# Mutations in a nanobody against a Duganella DUF4019 protein

The target is a DUF4019 domain-containing protein from Duganella.

Target sequence: MKKLIPFALAALLASGSAVAQGAKEVSDARAATENFMKLMDAEEYSAAWNASADSVRKETSKMAWNLLSSAVHLPLGAARGHSYKSASVKPGTITFEYVGDYENSHNVQESITTVREKDGMWRVSGYGIHADSKPATP

Starting nanobody, numbered sequentially along the chain: QGQLVESGGGLVQPGGSLRLSCADAGDTSGTLTTAWYRQAPGKERELVARIVLRTFPEYADFVKGRFTISRDNAKSTLYLQMNSLKPEDTAMYYCARTNGIAGDYYYWGQGTRVTVSA

Structure prediction before any mutation:
């Protein structure tokens, strides 16, 4: 059996594989996050809920999700863009920070957490939004 | 510092009642959802009830009308009236609040123990 690989080559291969897998996971999780934000920007809140992690769908009813999303997003107005700021990586969980710009508010802080579910897909498991600046003026 | 402090737990006979309170000394201005969770020994933490947008209560299916969540918004105090208590309601009860739309609760209390013993 090949389980005994005492050489530096084995360590290098394991290290290289882990780095490549980590980069792919961050990329996949970020793609899931950005697709989620597209749905929210389009006011397709039920679709965003359907695409969310099982933990979200079990804890937050679709009706509550729609109410919360509308209550937060309607005052902001149309989204103008989201600027990526950072990622916090933990095993199976990646949290992204963005700054959103909206018609009526800019410098909106957006925290989006994703988890890797049993089917291998990364899905949004947390969404926090903080508008702490004046509405944007044209 | 948002700090949640639960009280009102205790030992009660089956069929009895308890009223849990959660005081929140922190800045609650951005809070979207407040909730009660519970955790029995060896089990995962589970939602009991929540208030969405300070107004709309929702309950877990197992509550079946036995519990009532309420909030005094002026005092930033969350309540859980628990009636018709059963031994399976024995757990540590936590209050939580979040300014997130879903998933993450930013602040948790330390919990109050409820024991329902025949």
């Amino acid at each position: 059996m090949k389980k005994l690989i005492p050489f530096a080559l084995a360590a290098l291969l394991a290290s290289g594989s882990a780095v490549a897998q980590g980069a792919k996971e961050v990329s996949d999780a970020r793609a899931a996050t950005e697709n989620f934000m597209k749905l929210m920007d389009a006011e397709e809140y039920s679709a965003a809920w359907n695409a969310s992690a099982d933990s979200v769908r079990k804890e937050t009813s679709k009706m509550a999700w729609n109410l919360l999303s509308s209550a937060v997003h309607l005052p902001l107005g149309a989204a103008r863009g989201h600027s990526y700021k950072s990622a916090s990586v933990k095993p199976g969980t990646i949290t992204f920070e963005y700054v959103g710009d909206y018609e009526n508010s800019h410098n909106v802080q957006e925290s989006i957490t994703t988890v890797r579910e049993k089917d291998g897909m990364w899905r949004v498991s947390g969404y926090g939004i903080h508008a702490d600046s004046k509405p944007a003026t044209p | 510092q948002g700090q949640l402090v639960e009280s009102g737990g205790g030992l009660v006979q089956p069929g009895g009642s308890l009223r849990l309170s959660c005081a929140d000394a922190g800045d609650t201005s951005g809070t979207l959802t407040t909730a009660w969770y519970r955790q029995a020994p060896g089990k995962e933490r589970e939602l009991v009830a929540r208030i969405v947008l300070r107004t709309f209560p929702e309950y877990a299916d197992f509550v079946k009308g036995r519990f009532t969540i309420s909030r005094d918004n002026a005092k930033s105090t969350l309540y859980l009236q628990m009636n018709s208590l059963k031994p399976e309601d024995t757990a540590m009860y936590y209050c939580a609040r979040t300014n997130g739309i879903a998933g993450d609760y930013y602040y948790w209390g330390q919990g109050t123990r409820v024991t329902v013993s025949a």

All structures and effects here are predicted by a model rather than measured, and real binding may differ.

## T33Y/N99D

T33Y/N99D is predicted to impair binding relative to the starting design, which serves as the parent. In the parent, Thr33 of CDR1 grazes target Leu68, and Asn99 of CDR3 grazes target Ile129 and His130. The variant cannot be placed reliably on the target, so it is unclear whether the bulky ring or the new negative charge is responsible.

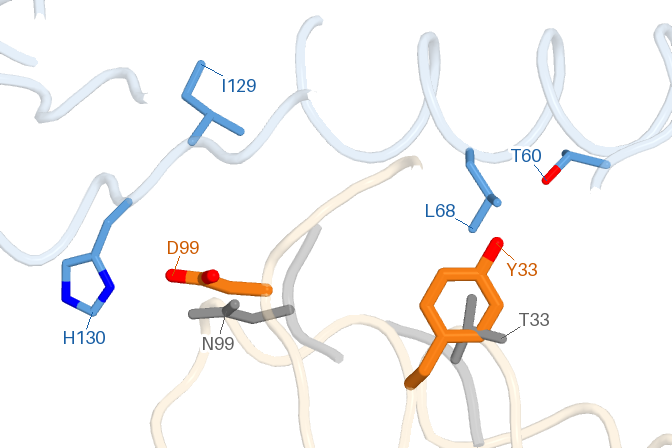
T33Y and N99D, with old side chains in gray and new ones in orange, beside target Thr60, Leu68, Ile129 and His130 in blue. The close-ups each come from a single predicted structure, whose polar contacts are dashed; the text follows the consensus of the predictions, so the two can differ.

## A102P/Y106W

The predicted effect of A102P/Y106W, both in CDR3, is strongly negative, and no dependable complex emerges. The parent's Ala102 rests against target Val56 and Trp65 and shares a backbone hydrogen bond with target Tyr127, whereas its Tyr106 only brushes target Ser111. Proline lacks an amide hydrogen and could disrupt that backbone pairing, although the tryptophan may also contribute.

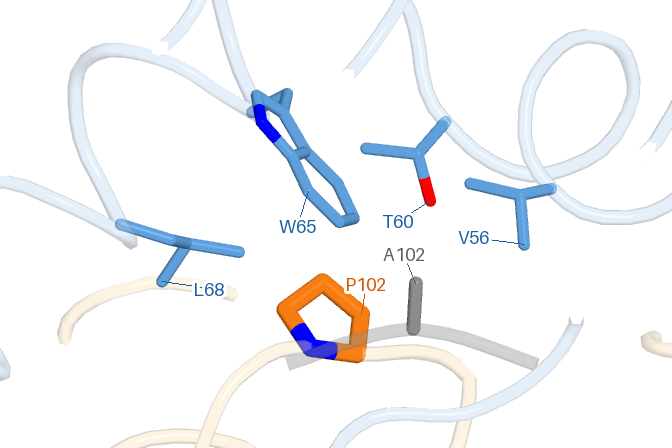
A102P with target Val56, Thr60, Trp65 and Leu68.

## I101G/G103I

I101G/G103I comes out far behind in the prediction, with its placement uncertain. In the parent's CDR3, Ile101 contacts target Trp65, Leu68, Val72 and Tyr127 and pairs with the Tyr127 backbone. Binder Gly103 skims target Ser125 and Gly126. Losing the hydrophobic side chain at 101 plausibly removes an anchor, while a branched one at 103 may crowd the target strand.

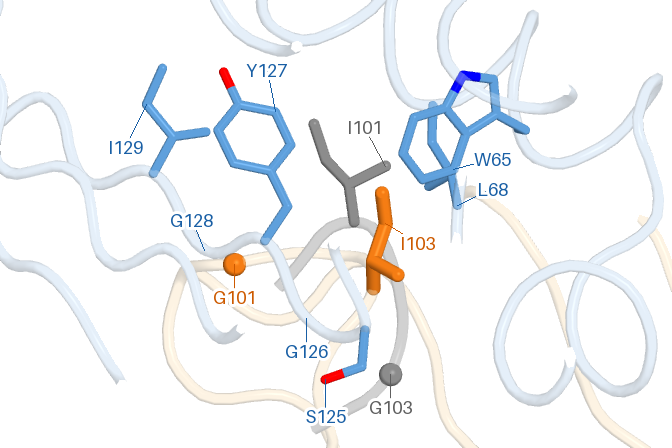
I101G/G103I laid onto the parent's pose, with target Trp65, Leu68 and Ser125 through Ile129.

## L53I/N99L

L53I/N99L is expected to reduce affinity. The parent's Leu53, in CDR2, lies against Leu67, Leu68 and Ala71 of a target helix, while its Asn99 is peripheral. Isoleucine is equally hydrophobic but branches nearer the backbone, so shape may matter here. With two mutations and no trustworthy pose, that remains an inference.

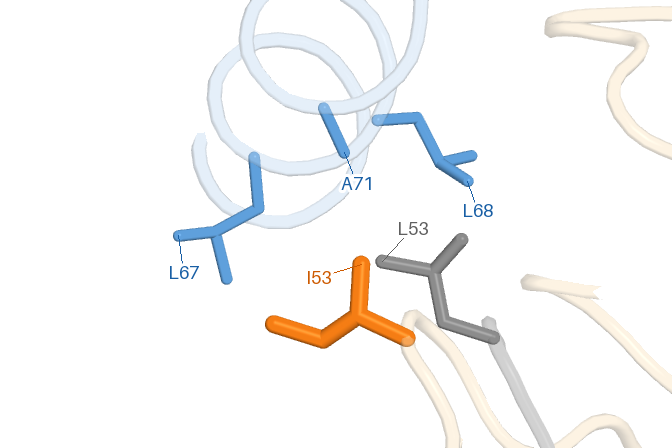
L53I with target Leu67, Leu68 and Ala71.

## T33L/G103N

T33L/G103N leaves predicted binding about the same, and the parent is kept. Binder Leu33 meets target Leu68 more fully than threonine does, and binder Asn103 forms a hydrogen bond to target Glu59. The binder's Ala102 and Asp104 gain contact with target Gly126, but Ala102 loses target Val56. The new contacts bring no net benefit.

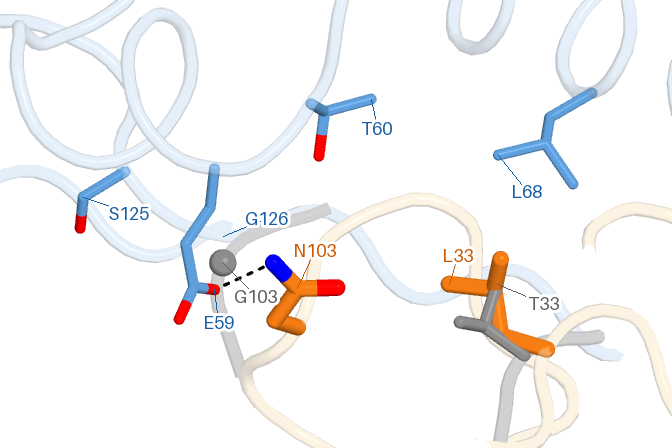
T33L and G103N with target Glu59, Thr60, Leu68, Ser125 and Gly126.

## L53N/Y106S

For L53N/Y106S, the predicted effect is strongly negative, and the variant has no reliable position on the target. A polar amide replaces the binder leucine that covers target Leu67, Leu68 and Ala71, probably a poor match for this nonpolar patch. Serine also removes the ring that brushes target Ser111, so the loss cannot be assigned to position 53 alone.

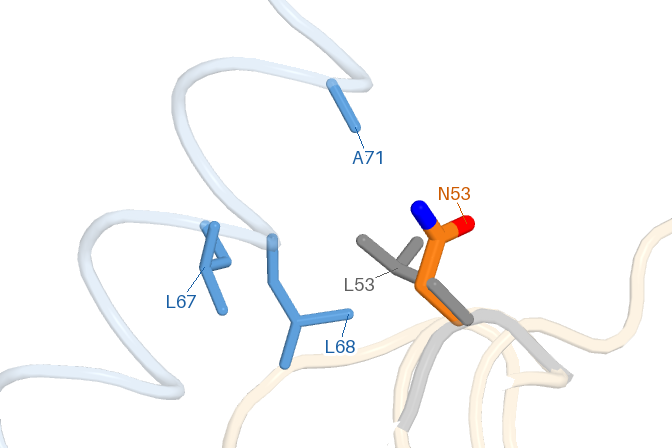
L53N laid onto the parent's pose, with target Leu67, Leu68 and Ala71.

## G100A

G100A is predicted to improve binding, and this variant becomes the parent. Like glycine, the CDR3 alanine only lightly touches target Tyr127 and Gly128, and the binder's framework Tyr37 loses its packing against target Glu59. The contacts therefore do not explain the gain. One possibility is that alanine, being less flexible, steadies the neighboring backbone that pairs with the target.

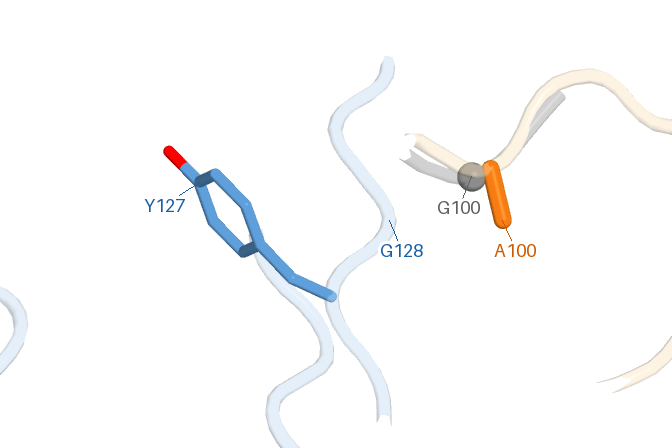
G100A with target Tyr127 and Gly128.

## T33I/V52I

T33I/V52I comes out about level with the parent in the prediction and is not carried forward. Binder Ile33 sits more firmly against target Leu68, and Ile52 in CDR2 keeps valine's contact with the same residue. Binder Tyr105 gains a hydrogen bond to target Thr113 and contact with Gly126, while binder Arg50 and Glu58 lose their hydrogen bonds to target Thr60 and Ser61, respectively. These gains and losses may cancel.

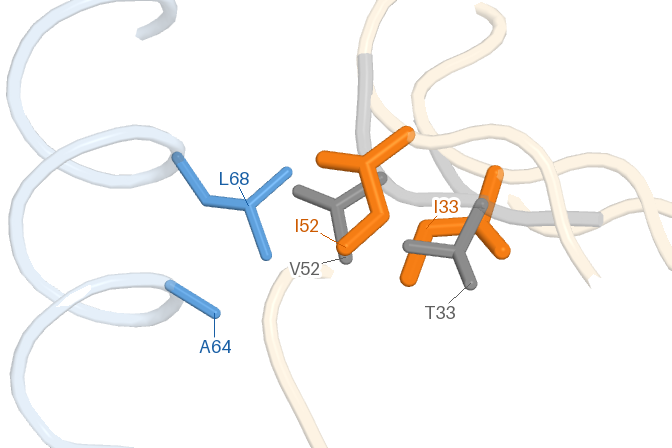
T33I and V52I with target Ala64 and Leu68.

## I101M/A102W

I101M/A102W is expected to reduce affinity sharply, although both backbone hydrogen bonds to target Tyr127 persist. Binder Met101 gives up target Trp65 and reaches Ser69. Where alanine's side chain meets target Val56, Trp102 also contacts target Phe36, Trp65, Gly126 and Tyr127, and bonds to the Ser125 backbone. More contact is thus no guarantee of a better fit. The indole may be too bulky, or flexible methionine may anchor less well than isoleucine.

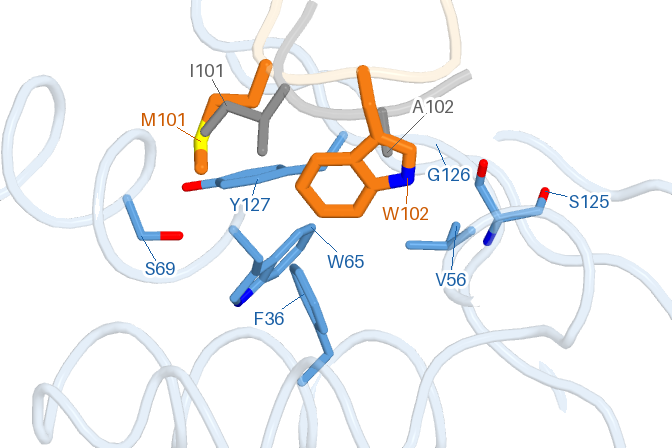
I101M and A102W with target Phe36, Val56, Trp65, Ser69 and Ser125 through Tyr127.

## F56V/D104P

F56V/D104P comes out ahead in the prediction and becomes the parent. In CDR2, valine retains only a trace of phenylalanine's contact with target Leu67. In CDR3, Pro104 skims target Ser125 and Gly126, whereas aspartate has no consistent partner. The adjacent binder Tyr105 gains hydrogen bonds to the side chain and backbone of target Thr113 and settles against Gly126. Proline may hold the loop in a shape that presents this tyrosine, though neither mutation is tested alone.

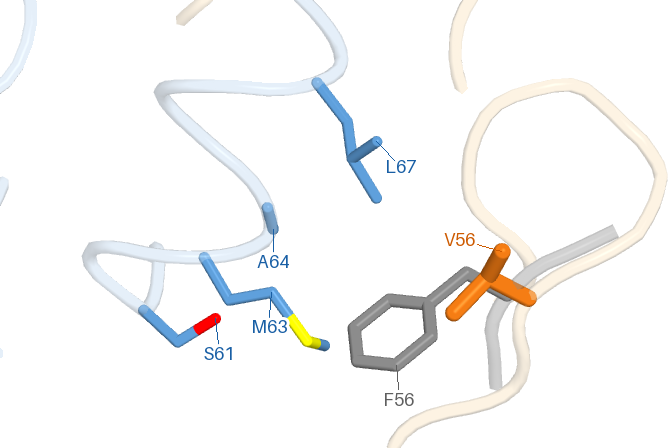
F56V with target Ser61, Met63, Ala64 and Leu67.

## L53F/V56F

The predicted effect of L53F/V56F is negative. Binder Phe53 keeps leucine's contacts with target Leu67 and Ala71 but loses Leu68, and the restored Phe56, like valine, only grazes Leu67. Binder Val52 gains contact with target Ala64. A flat ring at 53 may fit the helix less closely than leucine does.

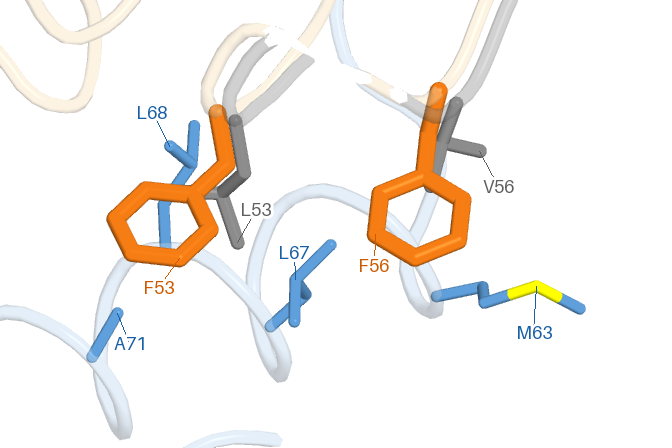
L53F and V56F with target Met63, Leu67, Leu68 and Ala71.

## R50P/Y105F

R50P/Y105F is predicted to impair binding severely, and the nanobody shifts on the target. The parent's Arg50, in CDR2, lightly touches target Glu59, Thr60, Ser61 and Ala64, whereas Pro50 lies against Leu67 and Leu68. Binder Leu32 and Val52 lose target Leu68, and binder Leu53 loses Leu67, even as other helix contacts form. Phe105, lacking a hydroxyl, loses the hydrogen bonds to target Thr113 and keeps only its contact with Gly128. Both a distorted backbone and the missing hydroxyl could contribute.

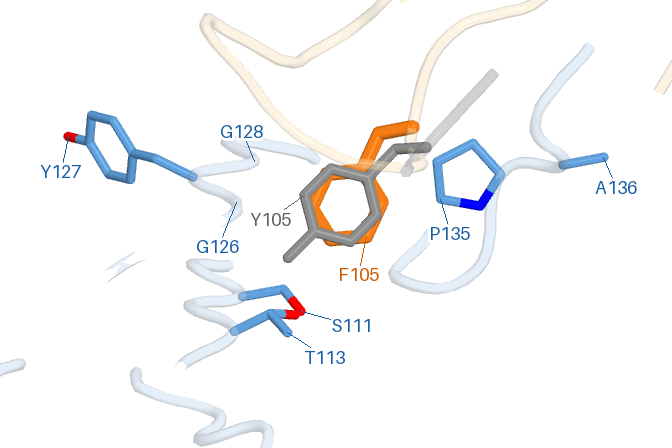
Y105F with target Ser111, Thr113, Gly126 through Gly128, Pro135 and Ala136.

## R50S/L53T

R50S/L53T comes out behind in the prediction. Binder Ser50 makes no lasting contact with the target, and Thr53 keeps target Leu67 and Leu68 but no longer reaches Ala71. Binder Val52 and Glu58 gain target Ala64, while Tyr105 loses its bond to the backbone of target Thr113. Smaller and more polar than leucine, threonine probably covers the helix less well, although serine may share the cost.

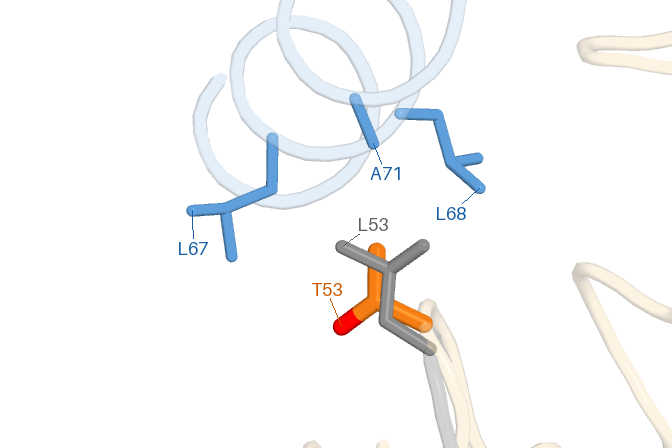
L53T with target Leu67, Leu68 and Ala71.

## E58F/Y105S

E58F/Y105S is expected to reduce affinity. In CDR2, Phe58 trades glutamate's hydrogen bond to target Ser61 for packing against Met63 and Ala64. Binder Ser105 loses the tyrosine's bonds to target Thr113 and its contact with Gly126 through Gly128. Binder Val52 and Val56 gain target Leu67, but the added nonpolar contact apparently does not make up for these losses.

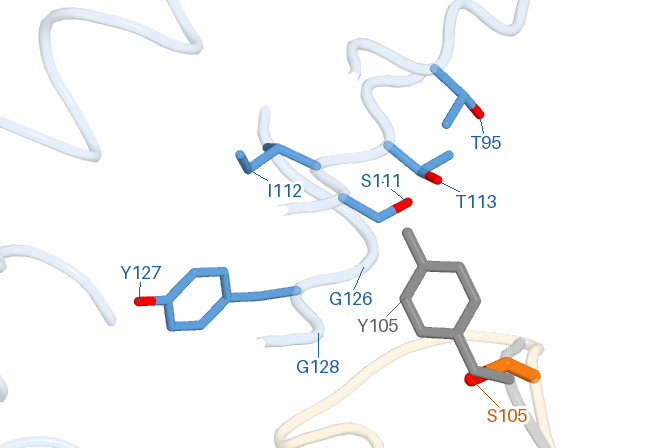
Y105S with target Thr95, Ser111 through Thr113 and Gly126 through Gly128.

## R50H/V56F

For R50H/V56F, the predicted effect is positive, and both mutations are kept. Binder His50 grazes just target Glu59 and Thr60, while Phe56 now rests firmly on target Leu67. Binder Glu58 adds a hydrogen bond to the backbone of target Ser61, and Ala102 loses target Trp65. Since V56F also appears in a losing variant, and its reverse in a winning one, its value may depend on its neighbors, or histidine may supply the gain.

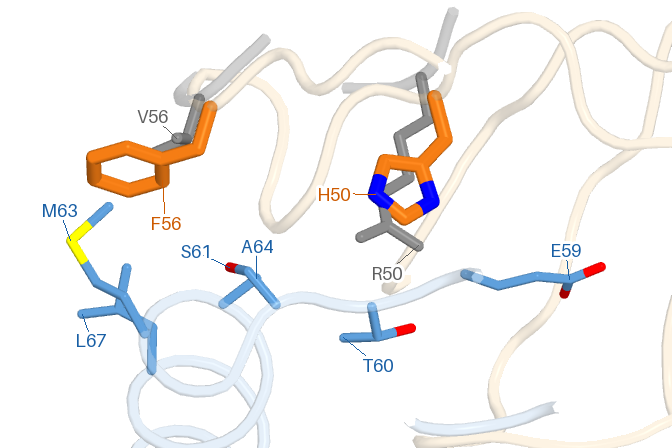
R50H and V56F with target Glu59, Thr60, Ser61, Met63, Ala64 and Leu67.

## R50H/G100A/D104P

The best design carries R50H/G100A/D104P, with position 56 back at its original phenylalanine. It comes out far ahead of the starting design in the prediction, and its interface is modelled with confidence.

Final nanobody: QGQLVESGGGLVQPGGSLRLSCADAGDTSGTLTTAWYRQAPGKERELVAHIVLRTFPEYADFVKGRFTISRDNAKSTLYLQMNSLKPEDTAMYYCARTNAIAGPYYYWGQGTRVTVSA

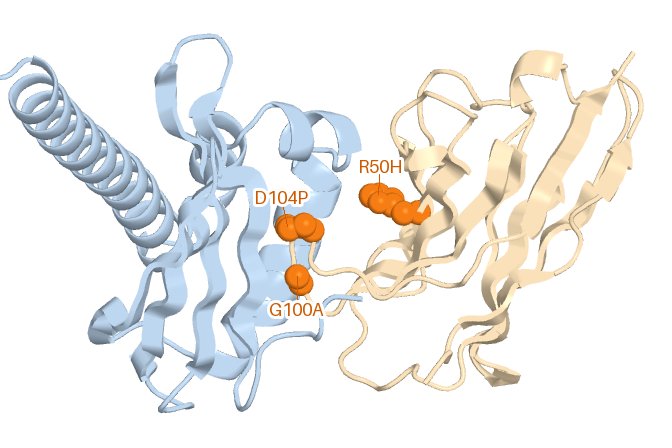
The final complex, with the target in pale blue, the binder in pale orange and the side chains that differ from the start as orange spheres.

## What the predictions favor

The predictions favor a CDR3 whose backbone pairs with target Tyr127, with hydrophobic Ile101 against target Trp65, Leu68 and Val72, and small Ala102 beside target Val56. Binder Tyr105 supplies both a ring for the target strand at Gly126 through Gly128 and a hydroxyl for Thr113. Alanine at 100 is favored, and proline at 104 accompanies a gain, perhaps because both restrain the loop.

Along the target helix from Ala64 to Val72, the favored binder side chains are nonpolar: Leu32, Val52, Leu53 and Phe56. Every variant replacing Leu53 falls behind, though each carries a second mutation. At the polar edge, binder Tyr37 and Glu58 form hydrogen bonds to target Glu59 and Ser61, respectively, with His50 nearby.

Bearing in mind that these mutations come in pairs, the predictions argue against proline at binder position 50 or 102, a bulky residue at 102, glycine or methionine at 101, and loss of the tyrosine at 105. Extra hydrophobic bulk at 33 or 52 brings no evident advantage.